Substitutions in a minibinder against hemerythrin

The target is hemerythrin from Chromatiaceae.

Target sequence: MPESIAETLAADHRRCDRLLALVETRTGRNDWALVASDASALEQAMEKHLRFEEESLFPPLEQAMPMAKGPTGVMRMEHAQIRQLLGDLIAATEARDTDDCLGLLETLHLVIQQHNAKEEAILYPMADAALGPQAPALLAHLAGQ

Starting binder sequence: MYSEAAEKLLEKKLDYLFEQVTDLPEAVKEKLKKSVEDFLEEADDSSEEALEIVIDFLGGFFD

Predicted starting complex, target first:
């Protein structure tokens, strides 16, 4: 019954992936009112996910497994990159700049896909291994939002 | 498809990681190993890129 860190956060990755795909589709159709609201929803979903990792997942993982500081450092750098791209996307949607939006969405797709692959293949299984008994309490914080 | 050299590099990095994190239960080590294997098997014609991503990321454990 209790889901693992990997299962829970991979599902959250799928939620964010679906929001990204929606923004991509509506940008291609120039549905700007919908694009603006969908891009905001994507940014909010991503921020919730990234903050959970930075505030609730990475610190206890690093404490339990000091070697994880290398990989989590990489993830934090990629989080900053993703936030910058999301901010640029929001600005491009406000400007109704189709070409800029599509380029940013293509970049976001690649960056997020590679980022998620590292977490799902390596980091999340390591976190389940290192944090097993703590996982339910940690995951309740994400779900409680 | 990934090269024989890249596959051997992955095996070396996994072995080294498990040597450095010796207090993990064996069942947990097996779970991590399977997760990496499943990731690589799910990669199709882009397997070499996926392997490079995993290898580069594993390097972070040693820095």
């Amino acid at each position: 019954m209790p889901e693992s860190i990997a299962e829970t956060l991979a599902a959250d990755h799928r939620r964010c992936d679906r929001l990204l795909a929606l923004v991509e589709t509506r940008t291609g159709r120039n549905d700007w009112a919908l694009v603006a609201s969908d891009a905001s929803a994507l940014e909010q979903a991503m921020e919730k996910h990234l903050r959970f990792e930075e505030e609730s997942l990475f610190p206890p993982l690093e404490q339990a497994m000091p070697m994880a500081k290398g990989p989590t450092g990489v993830m934090r750098m990629e989080h900053a990159q993703i936030r910058q791209l999301l901010g640029d996307l929001i600005a491009a949607t406000e400007a109704r700049d189709t070409d800029d939006c599509l380029g940013l969405l293509e970049t976001l797709h690649l960056v997020i896909q590679q980022h998620n692959a590292k977490e799902e293949a390596i980091l999340y299984p390591m976190a389940d291994a290192a944090l097993g008994p703590q996982a339910p309490a940690l995951l309740a914080h994400l779900a409680g939002q | 498809m990934y090269s024989e050299a890249a596959e051997k590099l992955l095996e070396k990095k996994l072995d080294y990681l498990f040597e450095q994190v010796t207090d993990l239960p064996e069942a947990v080590k097996e779970k991590l190993k399977k997760s990496v294997e499943d990731f690589l098997e799910e990669a199709d014609d882009s397997s070499e890129e996926a392997l490079e991503i995993v290898i580069d990321f594993l390097g972070g454990f040693f820095d």

All structures and outcomes here are computed predictions, and none has been confirmed by experiment.

The binder is altered by S46R, and its predicted grip on the target stays about as it was. Neither serine nor arginine at this loop position makes steady contact with the target. The starting design remains the parent sequence.

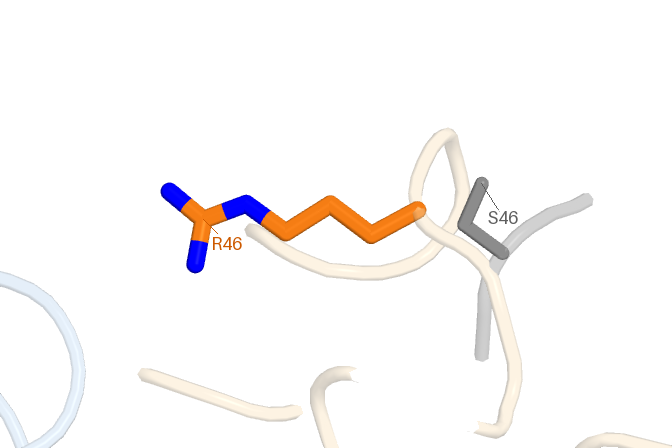
S46R is shown with no target residue close enough to draw; close-ups colour the old side chain gray, the new one orange and target residues blue. Only one of the repeated predictions is pictured each time, with dashes for its possible hydrogen bonds; some don't hold up in repeat predictions, and the text doesn't count them.

Upon S35T and G60A together, the complex is predicted to form about as readily. In helix 2, S35 hydrogen-bonds to the backbone of target A121 and rests against P125; threonine touches both but loses the bond. In helix 3, A60 settles against target P71, which glycine only grazes. The changes may be individually minor or may offset each other, and neither is kept.

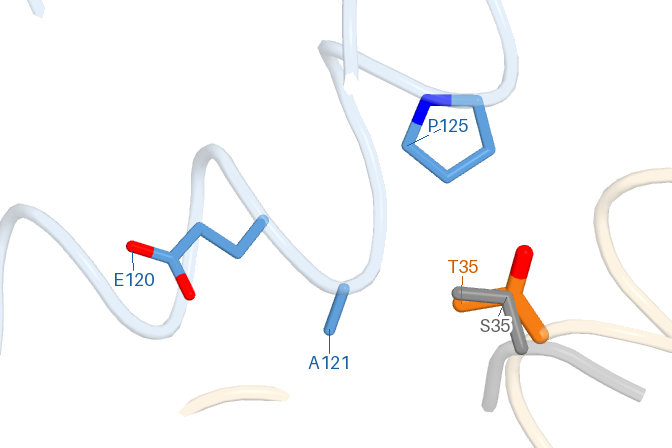
S35T is shown with target E120, A121 and P125.

As far as predicted binding goes, the pair F39Y and L58E is detrimental. In the parent sequence, F39 lies against target A117 and A121, and L58 against I122. The mutant cannot be placed reliably on the target. Either an added hydroxyl or a charge could disturb these nonpolar contacts, and both substitutions are dropped.

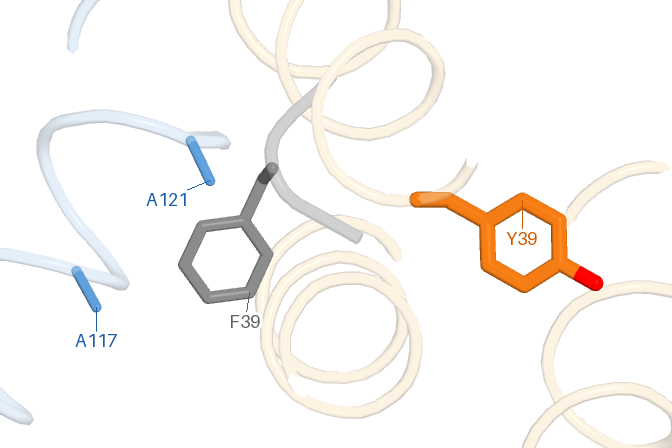
F39Y is overlaid on the parent's pose, with target A117 and A121.

Consider V28A, which leaves modelled binding roughly unchanged. Valine in helix 2 leans on target A129, while the shorter alanine scarcely reaches it. That contact seems to contribute little, and the parent sequence stands.

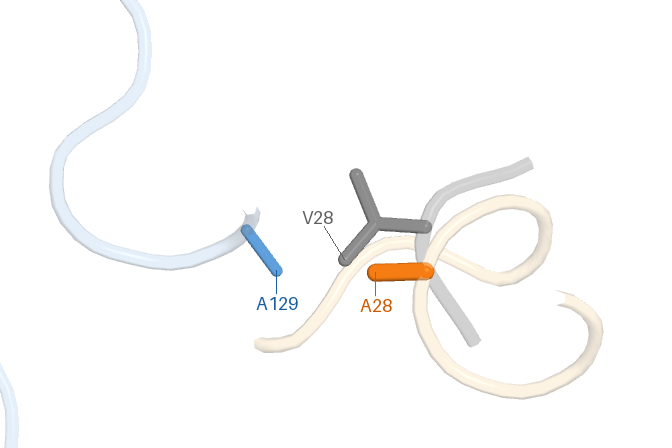
V28A is shown with target A129.

The binder is altered by L17W, which loosens its predicted grip. L17, in helix 1, has no lasting contact with the target, and the mutant's placement is uncertain. The large indole may disturb the binder's own packing, though the contacts cannot settle this. Leucine stays.

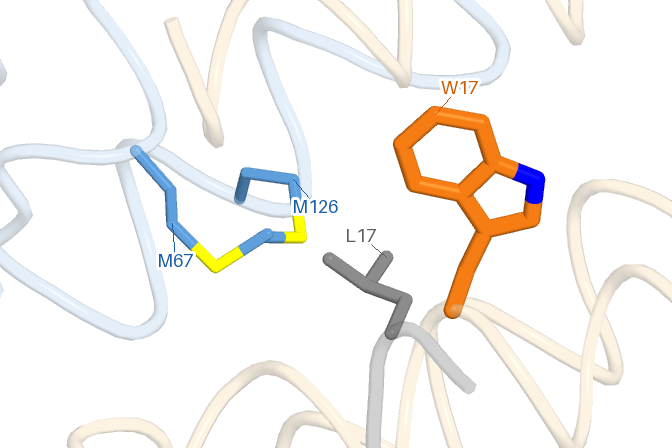
L17W is overlaid on the parent's pose, with target M67 and M126.

Upon S35F, the complex is expected to form less readily. Phenylalanine cannot supply serine's hydrogen bond to target A121, and no dependable binding arrangement emerges. Since the threonine mutant loses that bond without evident cost, the likelier problem is a bulky ring so close to the target helix. Serine is retained.

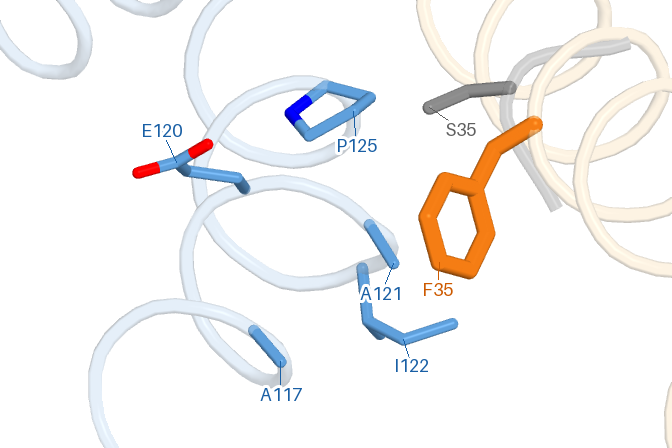
S35F is overlaid on the parent's pose, with target A117, E120, A121, I122 and P125.

For predicted binding, L58I is neutral. Both isomers meet target I122 from helix 3, although the neighbouring binder residue F57 loses touch with target V74. Either branched hydrocarbon appears to serve, and the parent sequence is unchanged.

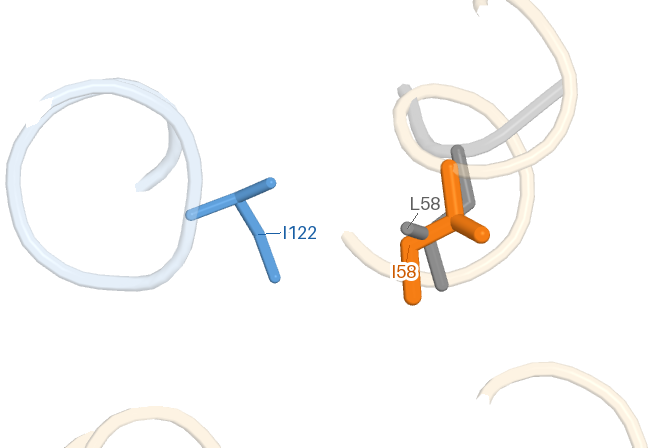
L58I is shown with target I122.

Consider F39E, which worsens modelled binding. A carboxylate replaces the ring that covers target A117 and A121, and the mutant's position becomes doubtful. Alanine methyl groups offer a charge no partner, and nearby target E120 may repel it. F39 stays.

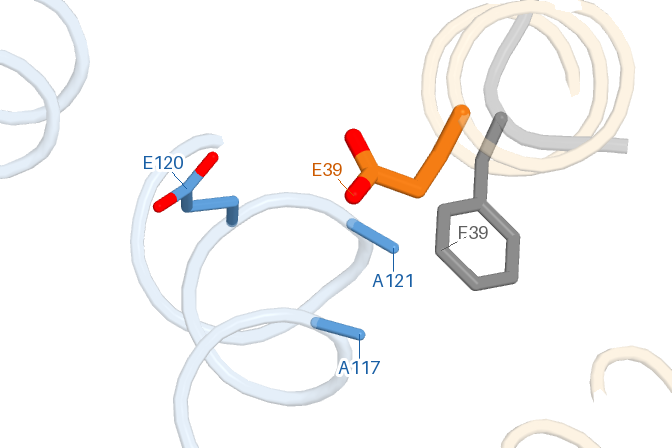
F39E is shown with target A117, E120 and A121.

The binder is altered by L17F and S35F together, and its predicted grip weakens. Again there is no trustworthy arrangement from which to read new contacts. S35F is already unfavorable alone, so this mutant says little about F17. Neither is adopted.

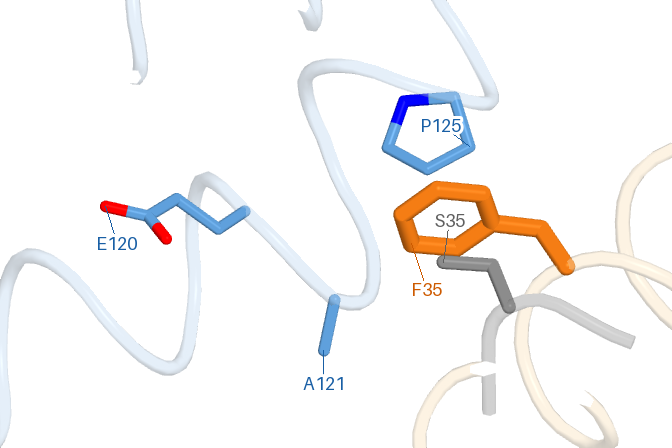
S35F is shown with target E120, A121 and P125.

Upon G60H, the complex is predicted to form far more readily. Glycine in helix 3 only brushes target M67, G70 and P71, whereas histidine lies against P71 and V74. Binder V21 and F61 also gain contact with target M65. The imidazole probably covers nonpolar surface that glycine leaves open and that alanine, tried earlier, is too short to span. This mutant becomes the parent sequence.

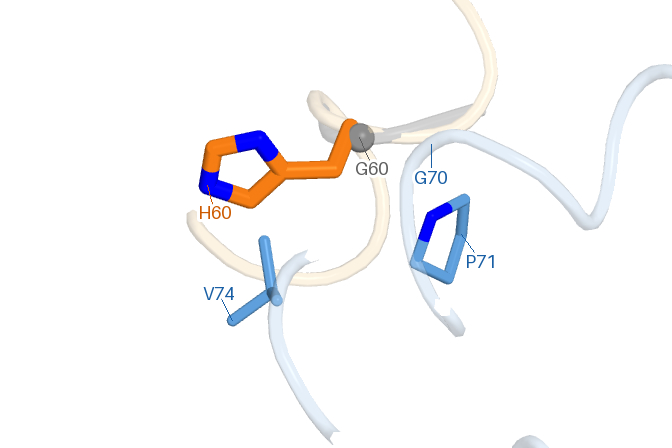
G60H is shown with target G70, P71 and V74.

In this new background, L58I is again neutral for predicted binding. Contact with target I122 persists. Elsewhere, binder D23, V28 and K31 gain contacts while Q20, V21 and F61 lose some, a reshuffling with no evident net benefit. Leucine is kept.

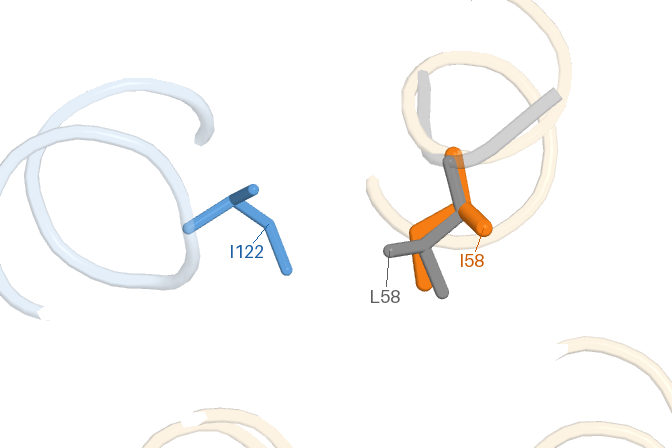
L58I is shown with target I122.

Consider V54I with F62I, a pair that improves modelled binding. In helix 3, I54 keeps valine's contact with target I122, while I62 gives up phenylalanine's contact with M67. Binder L24 now reaches target M67, and V28 reaches M65 and M126, as Q20, V21 and F61 each shed contact with the M65 and M67 region. This mutant alone cannot apportion the credit, and both substitutions enter the parent sequence.

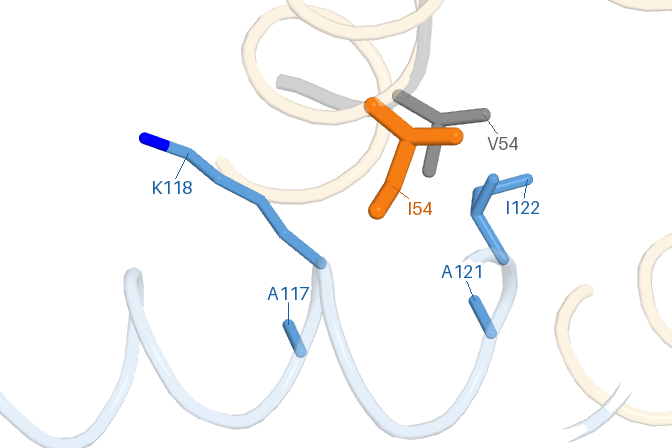
V54I is shown with target A117, K118, A121 and I122.

The binder is altered by I54K, and its hold is predicted to slacken. Lysine abandons target I122, and the recent gains by binder L24 and V28 disappear, although F18 and F39 find new contacts. A positive charge is probably ill suited to a nonpolar site bordered by target K118. The substitution is discarded.

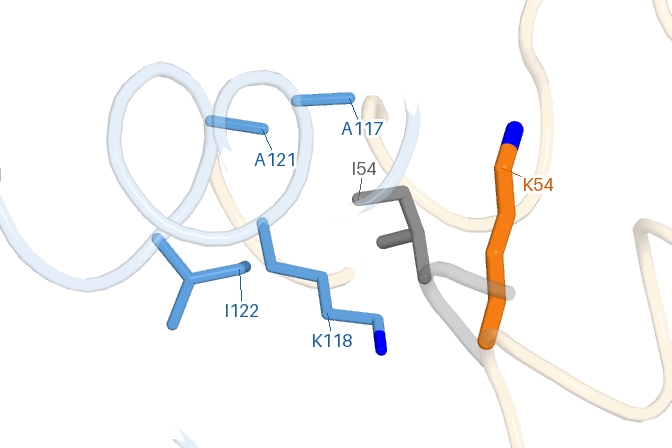
I54K is shown with target A117, K118, A121 and I122.

Upon the reversion I54V, the modelled complex forms less readily. Valine touches target A117 and A121 as well as I122, so the contacts do not explain the loss; isoleucine's extra carbon may simply fit better. With I62 held constant, the comparison shows that I54 itself contributes, and it stays.

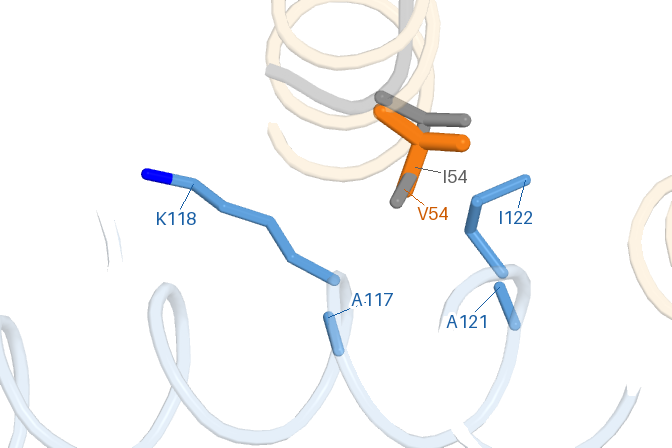
I54V is shown with target A117, K118, A121 and I122.

As far as predicted binding goes, T22K is beneficial. In the loop after helix 1, threonine makes no steady target contact and lysine merely skims target M67. Binder P25 gains target M65 while V28 leaves A129, suggesting that the loop settles differently. K22 joins the parent sequence.

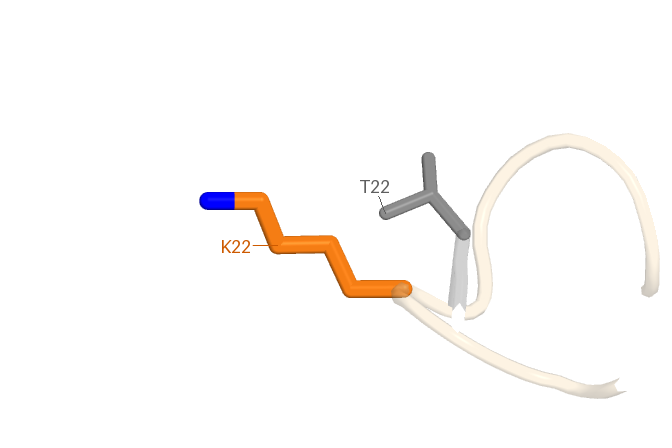
T22K is shown with no target residue near enough to draw.

Consider E37I, which strengthens computed binding. Neither residue at this helix 2 position holds a contact with the target, though binder F39 now also meets target E120. The contacts offer little explanation, and an indirect effect on the helix or on overall charge is possible. I37 is carried forward.

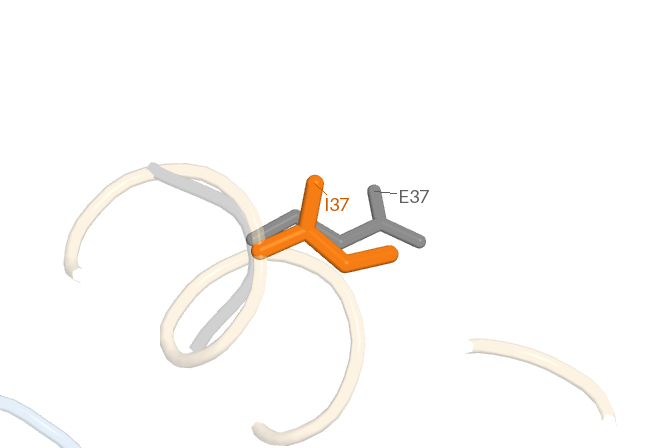
E37I is shown with no target residue near enough to draw.

The binder is altered by D23S, and its predicted grip loosens. In the loop, serine sits against target M67, which aspartate hardly touches, and L24 reaches it too. However, binder V21 loses target M67, V28 loses M126 and F61 loses A68. These losses appear to outweigh the gains, so D23 remains.

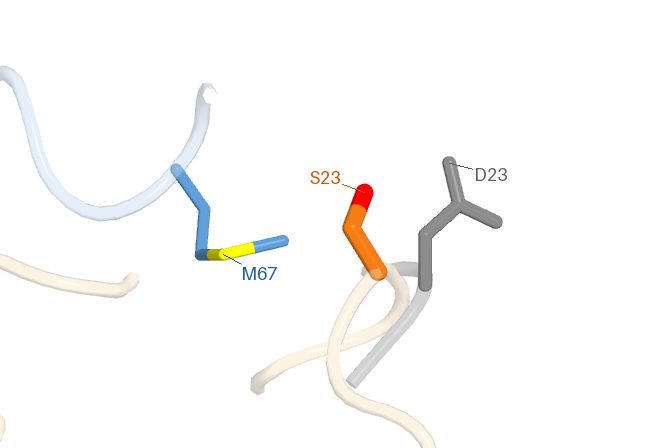
D23S is shown with target M67.

Upon D23G, the complex is expected to form about as readily. Glycine, like aspartate, has only glancing contact with target M67. The negative charge thus seems dispensable, and serine's penalty more plausibly comes from rearranging the loop. The parent sequence is retained.

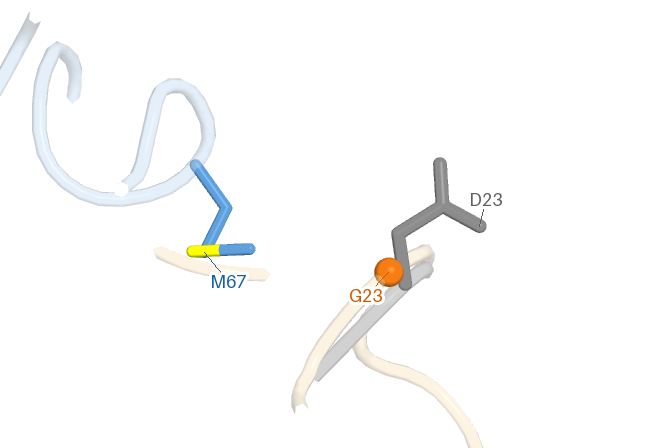
D23G is shown with target M67.

The best design overall carries T22K, E37I, V54I, G60H and F62I. It is predicted to bind far better than the starting design, with a confidently modelled interface.

Final binder sequence: MYSEAAEKLLEKKLDYLFEQVKDLPEAVKEKLKKSVIDFLEEADDSSEEALEIIIDFLGHFID

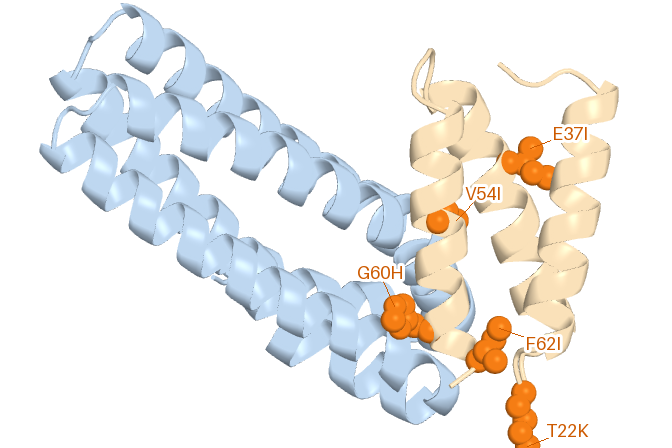
The final complex is shown with the target pale blue, the binder pale orange and side chains that differ from the start as orange spheres.

The predictions favor a largely nonpolar face built from binder helices 2 and 3. L32, I54, F57, L58 and F61 gather around target I122, with the two phenylalanines extending to P71, and I53 lies against Q114 and K118. Position 54 prefers isoleucine to valine or lysine, while position 58 accepts leucine or isoleucine. Histidine at 60, covering target P71 and V74, gives the one large predicted gain from a single substitution.

Along the target helix bearing A117 and A121, the predictions favor a small side chain at binder position 35 and phenylalanine at 39. Binder V21, P25 and V28 add nonpolar contacts among target M65, M67 and M126, while K22 and I37 appear to help indirectly. The changes to avoid are charged side chains at 39 and 54, bulky rings at 17 and 35, and serine at 23.